Interviewer: What surface of the target does this nanobody cover?

Designer: A mostly helical face of a response regulatory domain-containing protein from Donghicola, where hydrophobic side chains lie among acidic ones, bordered by a strand and a loop. Structures and binding outcomes here all come from computer models, not measurements.

Interviewer: The target sequence is: MTDQKTLRVLIVEDEPIVAMDLAEMVEGWGHNVVGPASKRANGVALAESEDIDFAILDVNLGRGETSEAIAAALRARGIRFMFLSAHKAAAIDFCMGEDVMQKPVIVSQLETRLQDFADTTFSQQAI

The starting nanobody, our first reference, is: QVQLQESGGGLVQPGGSLRLSCTASESIIRNYAMGWYRQISGKERELVARIAAKTPLTDYSDSVKGRFTITRDNTKNTVYLQMNSLKRGDTAVYYCNARRYRGSERIDIWGQGTQVTVSS

Predicted structure:
């Protein structure tokens, strides 16, 4: 019966049905959703102000906006995150070695990546 | 036994209103995304509206936007679908759904359905 960490997970996604599906997944796994945010400005505000353990960022937010500024804000606070992209990681010019998941999202793959993040955090803290 | 209990269906004239209710356990209402789906005779079941478990997110099919509203009342353990400006094309069996992810498995709980008939 080791500790179970409830993660605070920021979701940034401009399509409402995708944001809903991501929120349902994250909540179903026992975590809390921050946001979700659909636009760059709101995403940056949340990334700068909220307690966040991990973030899931869509690369493109529509209307010429990307998640680049949001990623920068998260990096400035040392918050780990992953990108969701219709394209391969090499096509994301502001990706700096962060994890990338190609759309469409596969539920078991997202679950595994969140669990791996949680397990790494517990290992570092428990020892 | 019965995990989702629907009520409020019936016969209504075009332009009228109905409110569907879906009552479930406190655990379901608080922890599951809830939704309404409908099956028009001869067609596959289709989404009408969904509401997230904890985040303030809703989603509607294009055919009902502006006319239907989904709400959750945790104090009454009930999800409502307010249906206004009803059209003959809204005639269907309406099903309540509760949905949650457990691991990679999507769990769906379905009600028995309630008939809505829009007829002059």

Numbering is sequential, without an antibody scheme, and all mutations are in the nanobody. What happens with Lys54 to Asn and Tyr101 to Phe?

Designer: Lys54, in CDR2, lies against target Glu27 with a backbone hydrogen bond. Tyr101, in CDR3, covers target Glu24, Met25 and Val107. Predicted affinity falls sharply. No reliable pose emerges, so either mutation could be responsible.

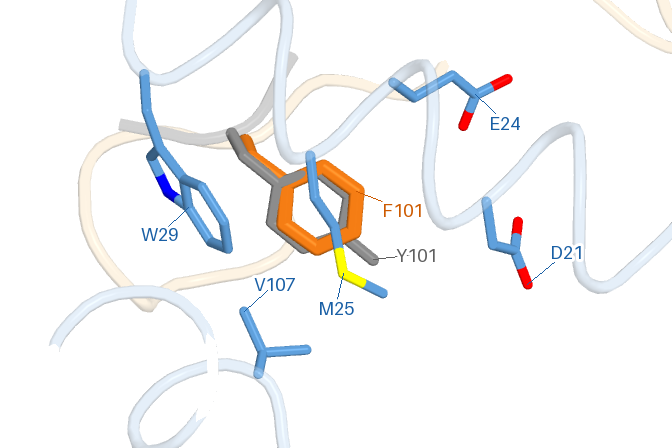
Tyr101 to Phe near target Glu24, Met25 and Val107, with the old side chain gray, the new orange and the target blue. Each close-up shows one of several predicted models, with close polar atoms joined by dashes; some don't hold up in repeat predictions, and the text doesn't count them.

Interviewer: And Leu57 to Phe with Arg99 to Gln?

Designer: Leu57, in CDR2, rests on target Met20 and Pro36, while Arg99, in CDR3, grazes Glu24. The variant scores far below the reference. Its placement is uncertain, though losing positive charge near an acidic surface may hurt.

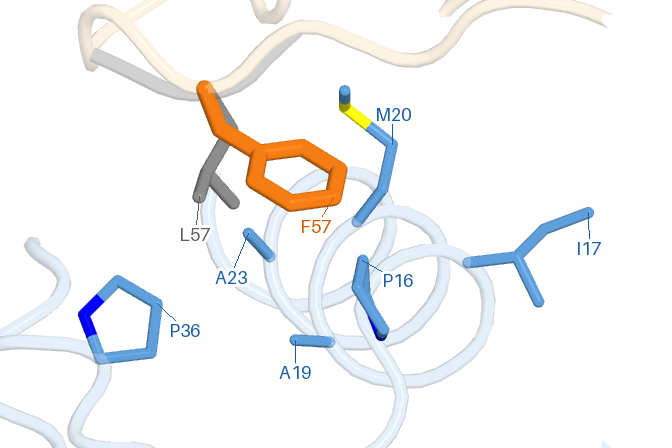
Leu57 to Phe, overlaid on the reference pose, near target Met20 and Pro36.

Interviewer: What about Leu57 to Ile with Asp59 to Glu?

Designer: Asp59, near Leu57, only brushes target Ile17 and Met20. Predicted affinity is about level, so the reference stays. Ile57 keeps leucine's contacts, Glu59 meets Ile17, and nanobody Arg50 gains Met20. Both mutations preserve side-chain character, which probably explains the tie.

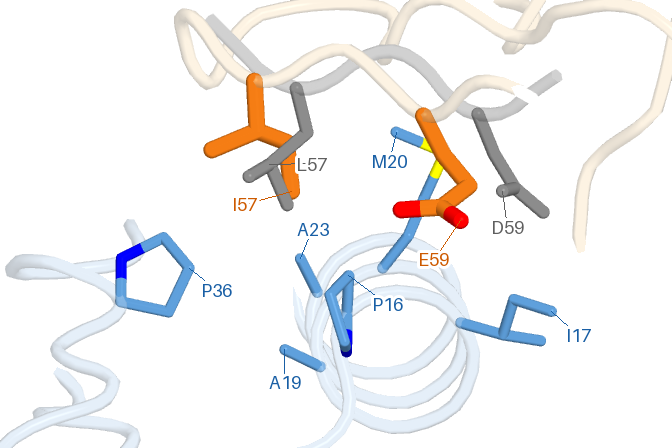
Leu57 to Ile and Asp59 to Glu near target Ile17, Met20 and Pro36.

Interviewer: Arg50 to Asn with Ser104 to Trp?

Designer: Arg50, in CDR2, forms a salt bridge with target Glu24. Ser104, in CDR3, touches target Ser108 and hydrogen-bonds to Glu111 through backbone. The calculation strongly disfavors the pair and finds no dependable pose. Asparagine cannot form that bridge, and tryptophan may be too bulky.

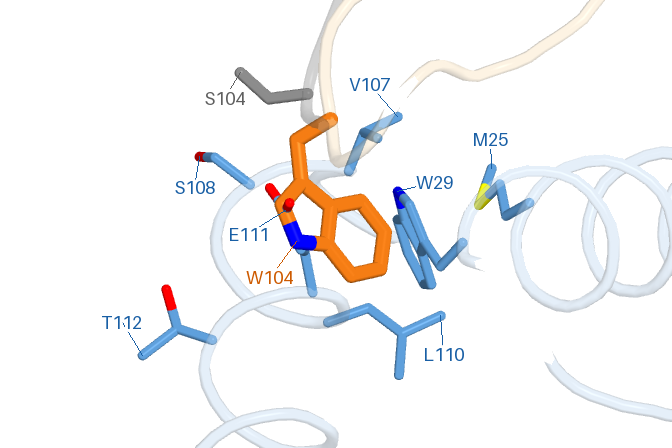
Ser104 to Trp, overlaid on the reference pose, near target Ser108 and Glu111.

Interviewer: Suppose Leu57 to Asp comes with Ser104 to Thr.

Designer: That alters the contacts with target Met20 and Ser108. By the model, binding is much less likely. The geometry is unresolved, but a carboxylate against methionine and proline is plausibly costly.

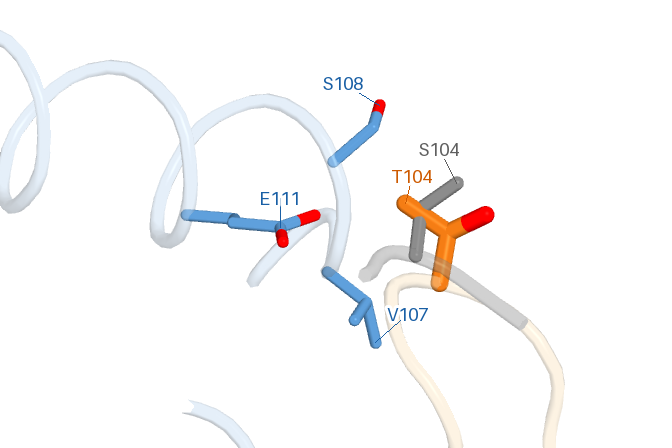
Ser104 to Thr near target Val107, Ser108 and Glu111.

Interviewer: And Leu57 to Glu with Arg100 to Asn?

Designer: Leu57 covers the Met20 patch, whereas Arg100, in CDR3, skims target Gly28. Predicted affinity drops steeply. Without a trustworthy pose, I can only suspect charge on that hydrophobic patch, or the lost arginine.

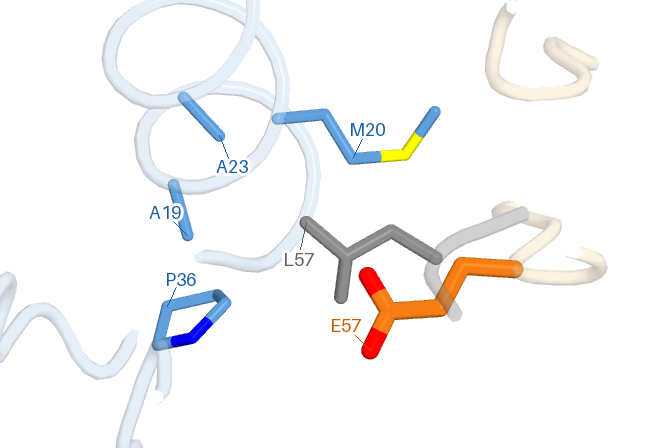
Leu57 to Glu near target Met20 and Pro36.

Interviewer: How do Arg99 to Leu and Gly103 to Leu fare?

Designer: Arg99 has its faint Glu24 contact, and Gly103 makes a backbone hydrogen bond to target Trp29. They score far below the reference, with no settled pose. CDR3 may need glycine's flexibility, although the arginine is gone too.

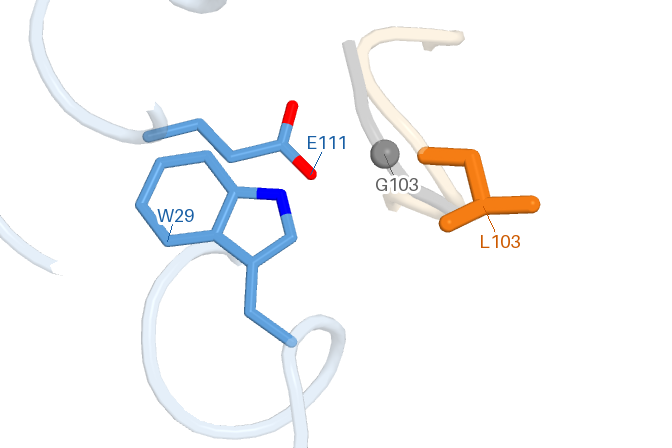
Gly103 to Leu near target Trp29 and Glu111.

Interviewer: Lys54 to Arg with Thr55 to Asn?

Designer: Both original residues make backbone hydrogen bonds to target Glu27, and Thr55 also touches Val33. The pair is expected to reduce affinity. Arg54 still lies against Glu27 and Asn55 hydrogen-bonds to it, but the backbone bonds and the Val33 contact disappear, which may explain the decline.

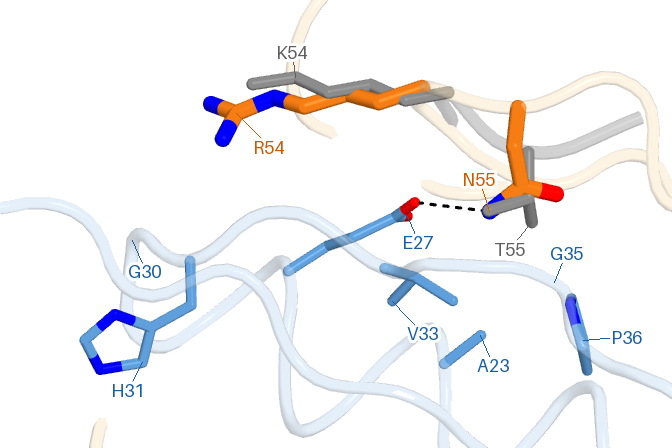
Lys54 to Arg and Thr55 to Asn near target Glu27 and Val33.

Interviewer: What of Arg50 to Leu with Gly103 to Tyr?

Designer: These positions hold the links to target Glu24 and Trp29. The calculation heavily disfavors the variant and cannot place it with confidence. Losing the salt bridge or crowding the loop could each account for that.

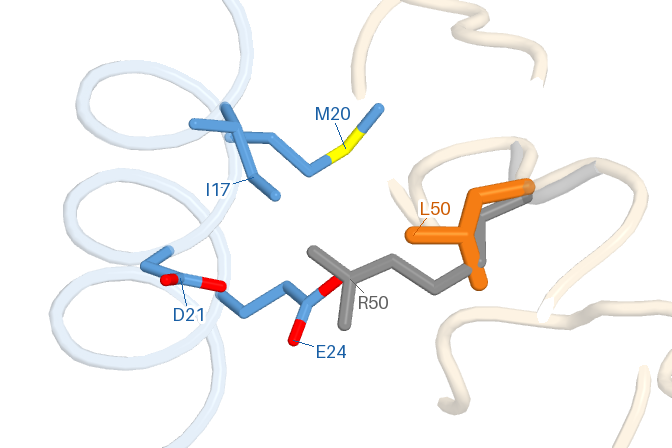
Arg50 to Leu, overlaid on the reference pose, near target Met20 and Glu24.

Interviewer: And Ala52 to Asp with Leu57 to Phe?

Designer: Both CDR2 residues sit on target Met20, with Leu57 also on Pro36. Predicted affinity rises, making this the reference. Phe57 adds target Pro16 and Ala19, and Ser104 gains target Val107. Asp52 keeps Met20 but approaches the like-charged Glu27, and Thr55 loses its backbone bond. The ring's wider coverage may outweigh those costs, which would implicate Gln99 in the earlier Phe57 result.

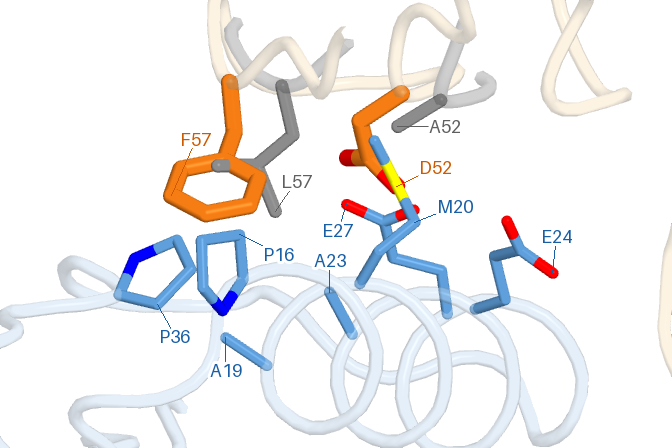
Ala52 to Asp and Leu57 to Phe near target Ala19, Met20, Glu27 and Pro36.

Interviewer: From there, Lys54 to Arg with Thr58 to Phe?

Designer: Lys54 leans on target Glu27, and Thr58 hardly reaches Met20. This variant is far less likely to bind, by the model. No convincing pose is available to explain why.

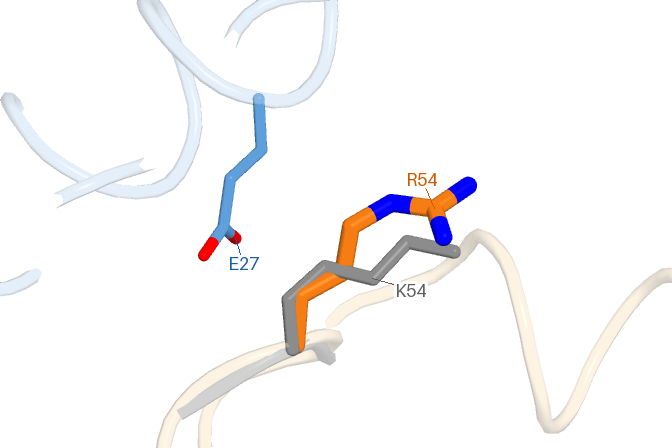
Lys54 to Arg, overlaid on the reference pose, beside target Glu27.

Interviewer: Thr55 to Ile with Ile107 to Val?

Designer: Thr55 touches target Val33, while the nanobody's Ile107, in CDR3, has no lasting target contact. The variant scores above the reference and replaces it. Ile55 stays on Val33, and position 107 remains unengaged. Asp59 shifts from Pro16 to Met20, Phe57 loses Pro16, and Asp52 loses Met20. Isoleucine may suit valine better, but the contacts don't clearly explain the gain.

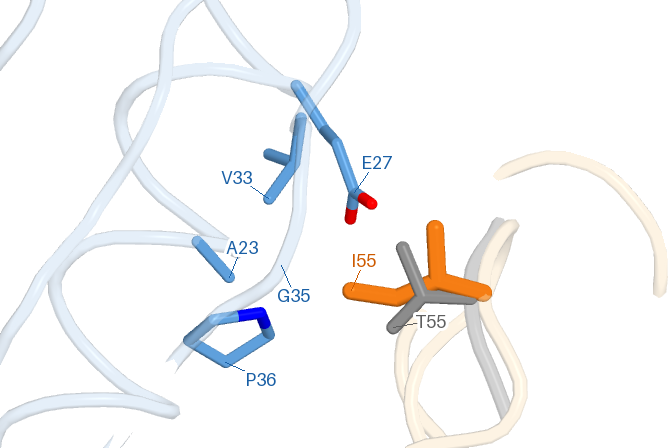
Thr55 to Ile near target Val33 and Pro36.

Interviewer: What about Ile51 to Leu with Ser104 to Met?

Designer: Ile51, in CDR2, grazes target Met20, and Ser104 now lies against target Val107 and Ser108. A large loss of affinity is predicted. The pose is indeterminate, though methionine might overfill the serine's space.

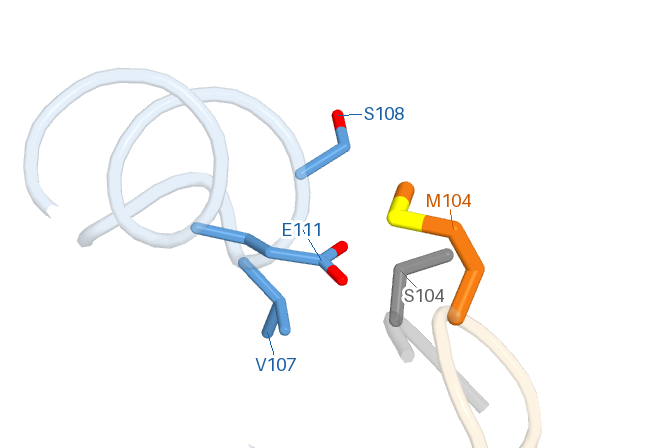
Ser104 to Met, overlaid on the reference pose, near target Val107, Ser108 and Glu111.

Interviewer: Arg50 to Ala with Ala53 to Ser?

Designer: Arg50 touches target Met20 and pairs with Glu24, while Ala53 just brushes Glu27. Predicted affinity falls. Ala50 retains Met20, Ser53 hydrogen-bonds to Glu27, Arg99 meets Glu24, and nanobody Arg106 forms a salt bridge with target Asp21. These apparently cannot replace the original bridge.

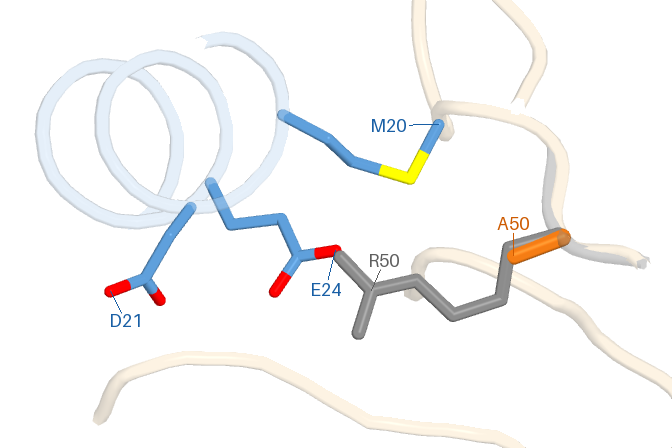
Arg50 to Ala near target Met20, Asp21 and Glu24.

Interviewer: And Asp52 to Arg with Asp59 to Ser?

Designer: Asp52 sits near the negative charge of target Glu27, and Asp59 touches Met20. The pair is strongly disfavored by the calculation, with no credible pose. Arginine offers a complementary charge but may not fit, and serine offers little packing.

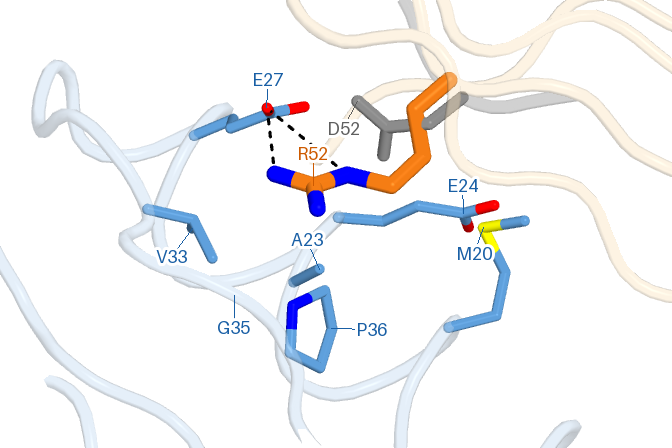
Asp52 to Arg near target Met20, Glu24 and Glu27.

Interviewer: What about Asp52 to Ala with Asp59 to Ile?

Designer: The same aspartates change, beside target Glu27 and Met20. This pair is expected to enhance affinity and becomes the reference. Ala52 regains Met20, and Ile59 covers Pro16, Ile17 and Met20. Framework Leu47 reaches Ile17, and Ala53 and Lys54 make backbone bonds to Glu27, though Tyr101 loses target Asp21 and Ser104 loses target Val107. Less repulsion and better hydrophobic packing probably both help.

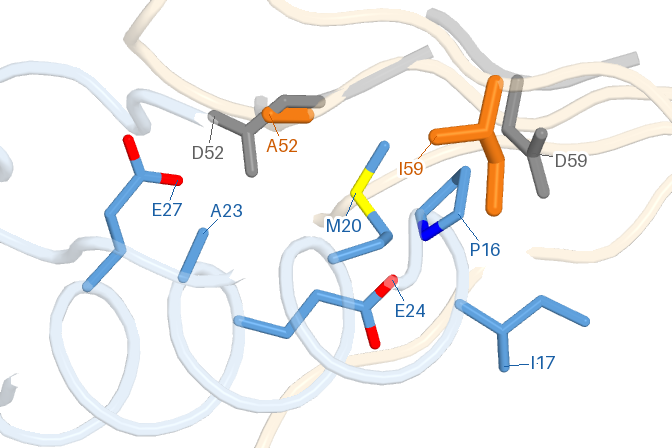
Asp52 to Ala and Asp59 to Ile near target Pro16, Ile17, Met20 and Glu27.

Interviewer: Phe57 to Asn with Arg100 to Tyr?

Designer: Phe57 spans target Ala19, Met20 and Pro36, while Arg100 skims Gly28. Predicted affinity plunges. Asn57 keeps only Pro36, Tyr100 makes no stable contact, and CDR2's backbone bonds to Glu27 vanish. Arg99 gains a salt bridge to Asp21 and Ser104 regains target Val107, but uncovering the hydrophobic patch likely costs more.

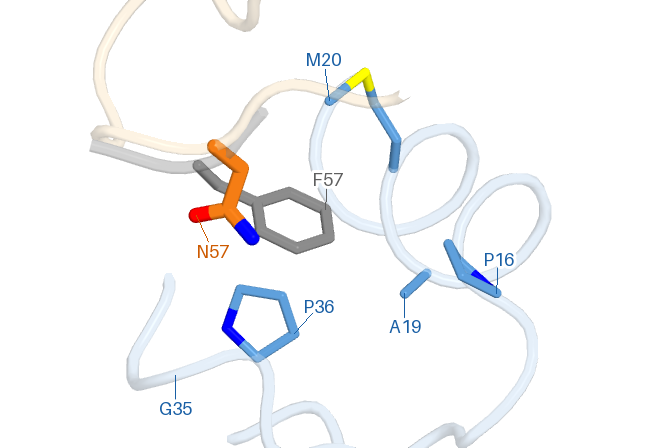
Phe57 to Asn near target Ala19, Met20 and Pro36.

Interviewer: And Ala52 to Tyr with Ser104 to Val?

Designer: Ala52 rests on target Met20, and Ser104 touches Ser108 and bonds to Glu111. The variant scores far below the reference. Tyr52 adds target Ala23 and Glu24, and Val104 adds target Val107, yet the backbone bonds from positions 54, 55 and 104 are lost. Extra bulk may displace the loops.

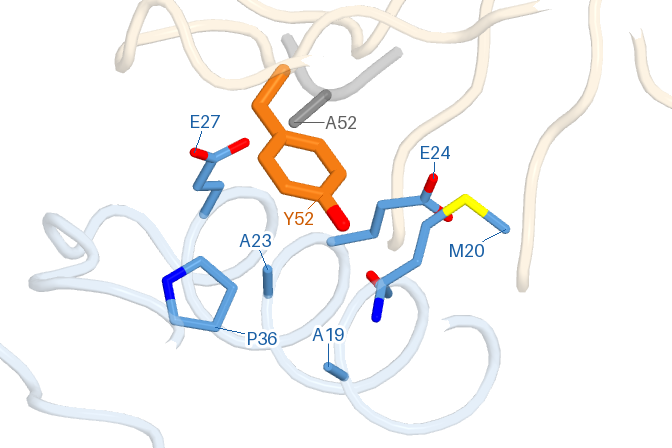
Ala52 to Tyr near target Met20, Ala23, Glu24 and Glu27.

Interviewer: Which design comes out best?

Designer: The one carrying Thr55 to Ile, Leu57 to Phe, Asp59 to Ile and Ile107 to Val. Its modelled interface is confident, and its predicted affinity is far above the start's.

Its sequence is: QVQLQESGGGLVQPGGSLRLSCTASESIIRNYAMGWYRQISGKERELVARIAAKIPFTIYSDSVKGRFTITRDNTKNTVYLQMNSLKRGDTAVYYCNARRYRGSERVDIWGQGTQVTVSS

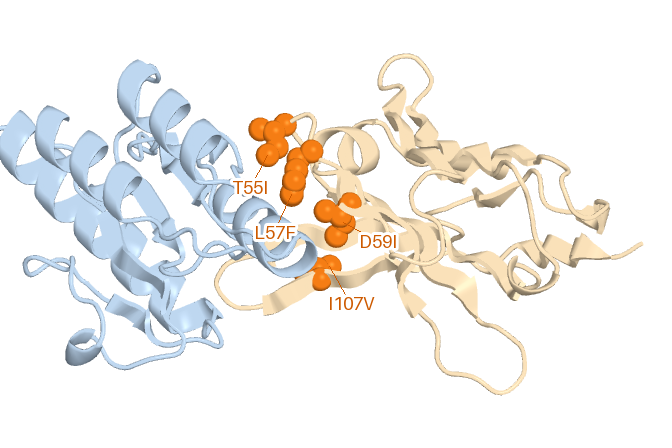
The final complex, with the target pale blue, the nanobody pale orange and side chains differing from the start as orange spheres.

Interviewer: So what does this target want from a binder?

Designer: The predictions favor hydrophobic CDR2 side chains around target Met20: Phe57 over Ala19 and Pro36, Ile59 over Pro16 and Ile17, and Ile55 against Val33. They favor Arg50 paired with Glu24, and a small Ala52, which seems to let the loop's backbone reach Glu27. In CDR3, they favor keeping Tyr101 over Met25, Gly103 beside Trp29, and a small Ser104 near Glu111.

They argue against polar or charged residues at 57, bulk at 52, 103 or 104, and removing Arg50. Even the lightly engaged Arg99 and Arg100 are never replaced in a favored variant. Because the mutations come in pairs, each single-position preference remains an inference.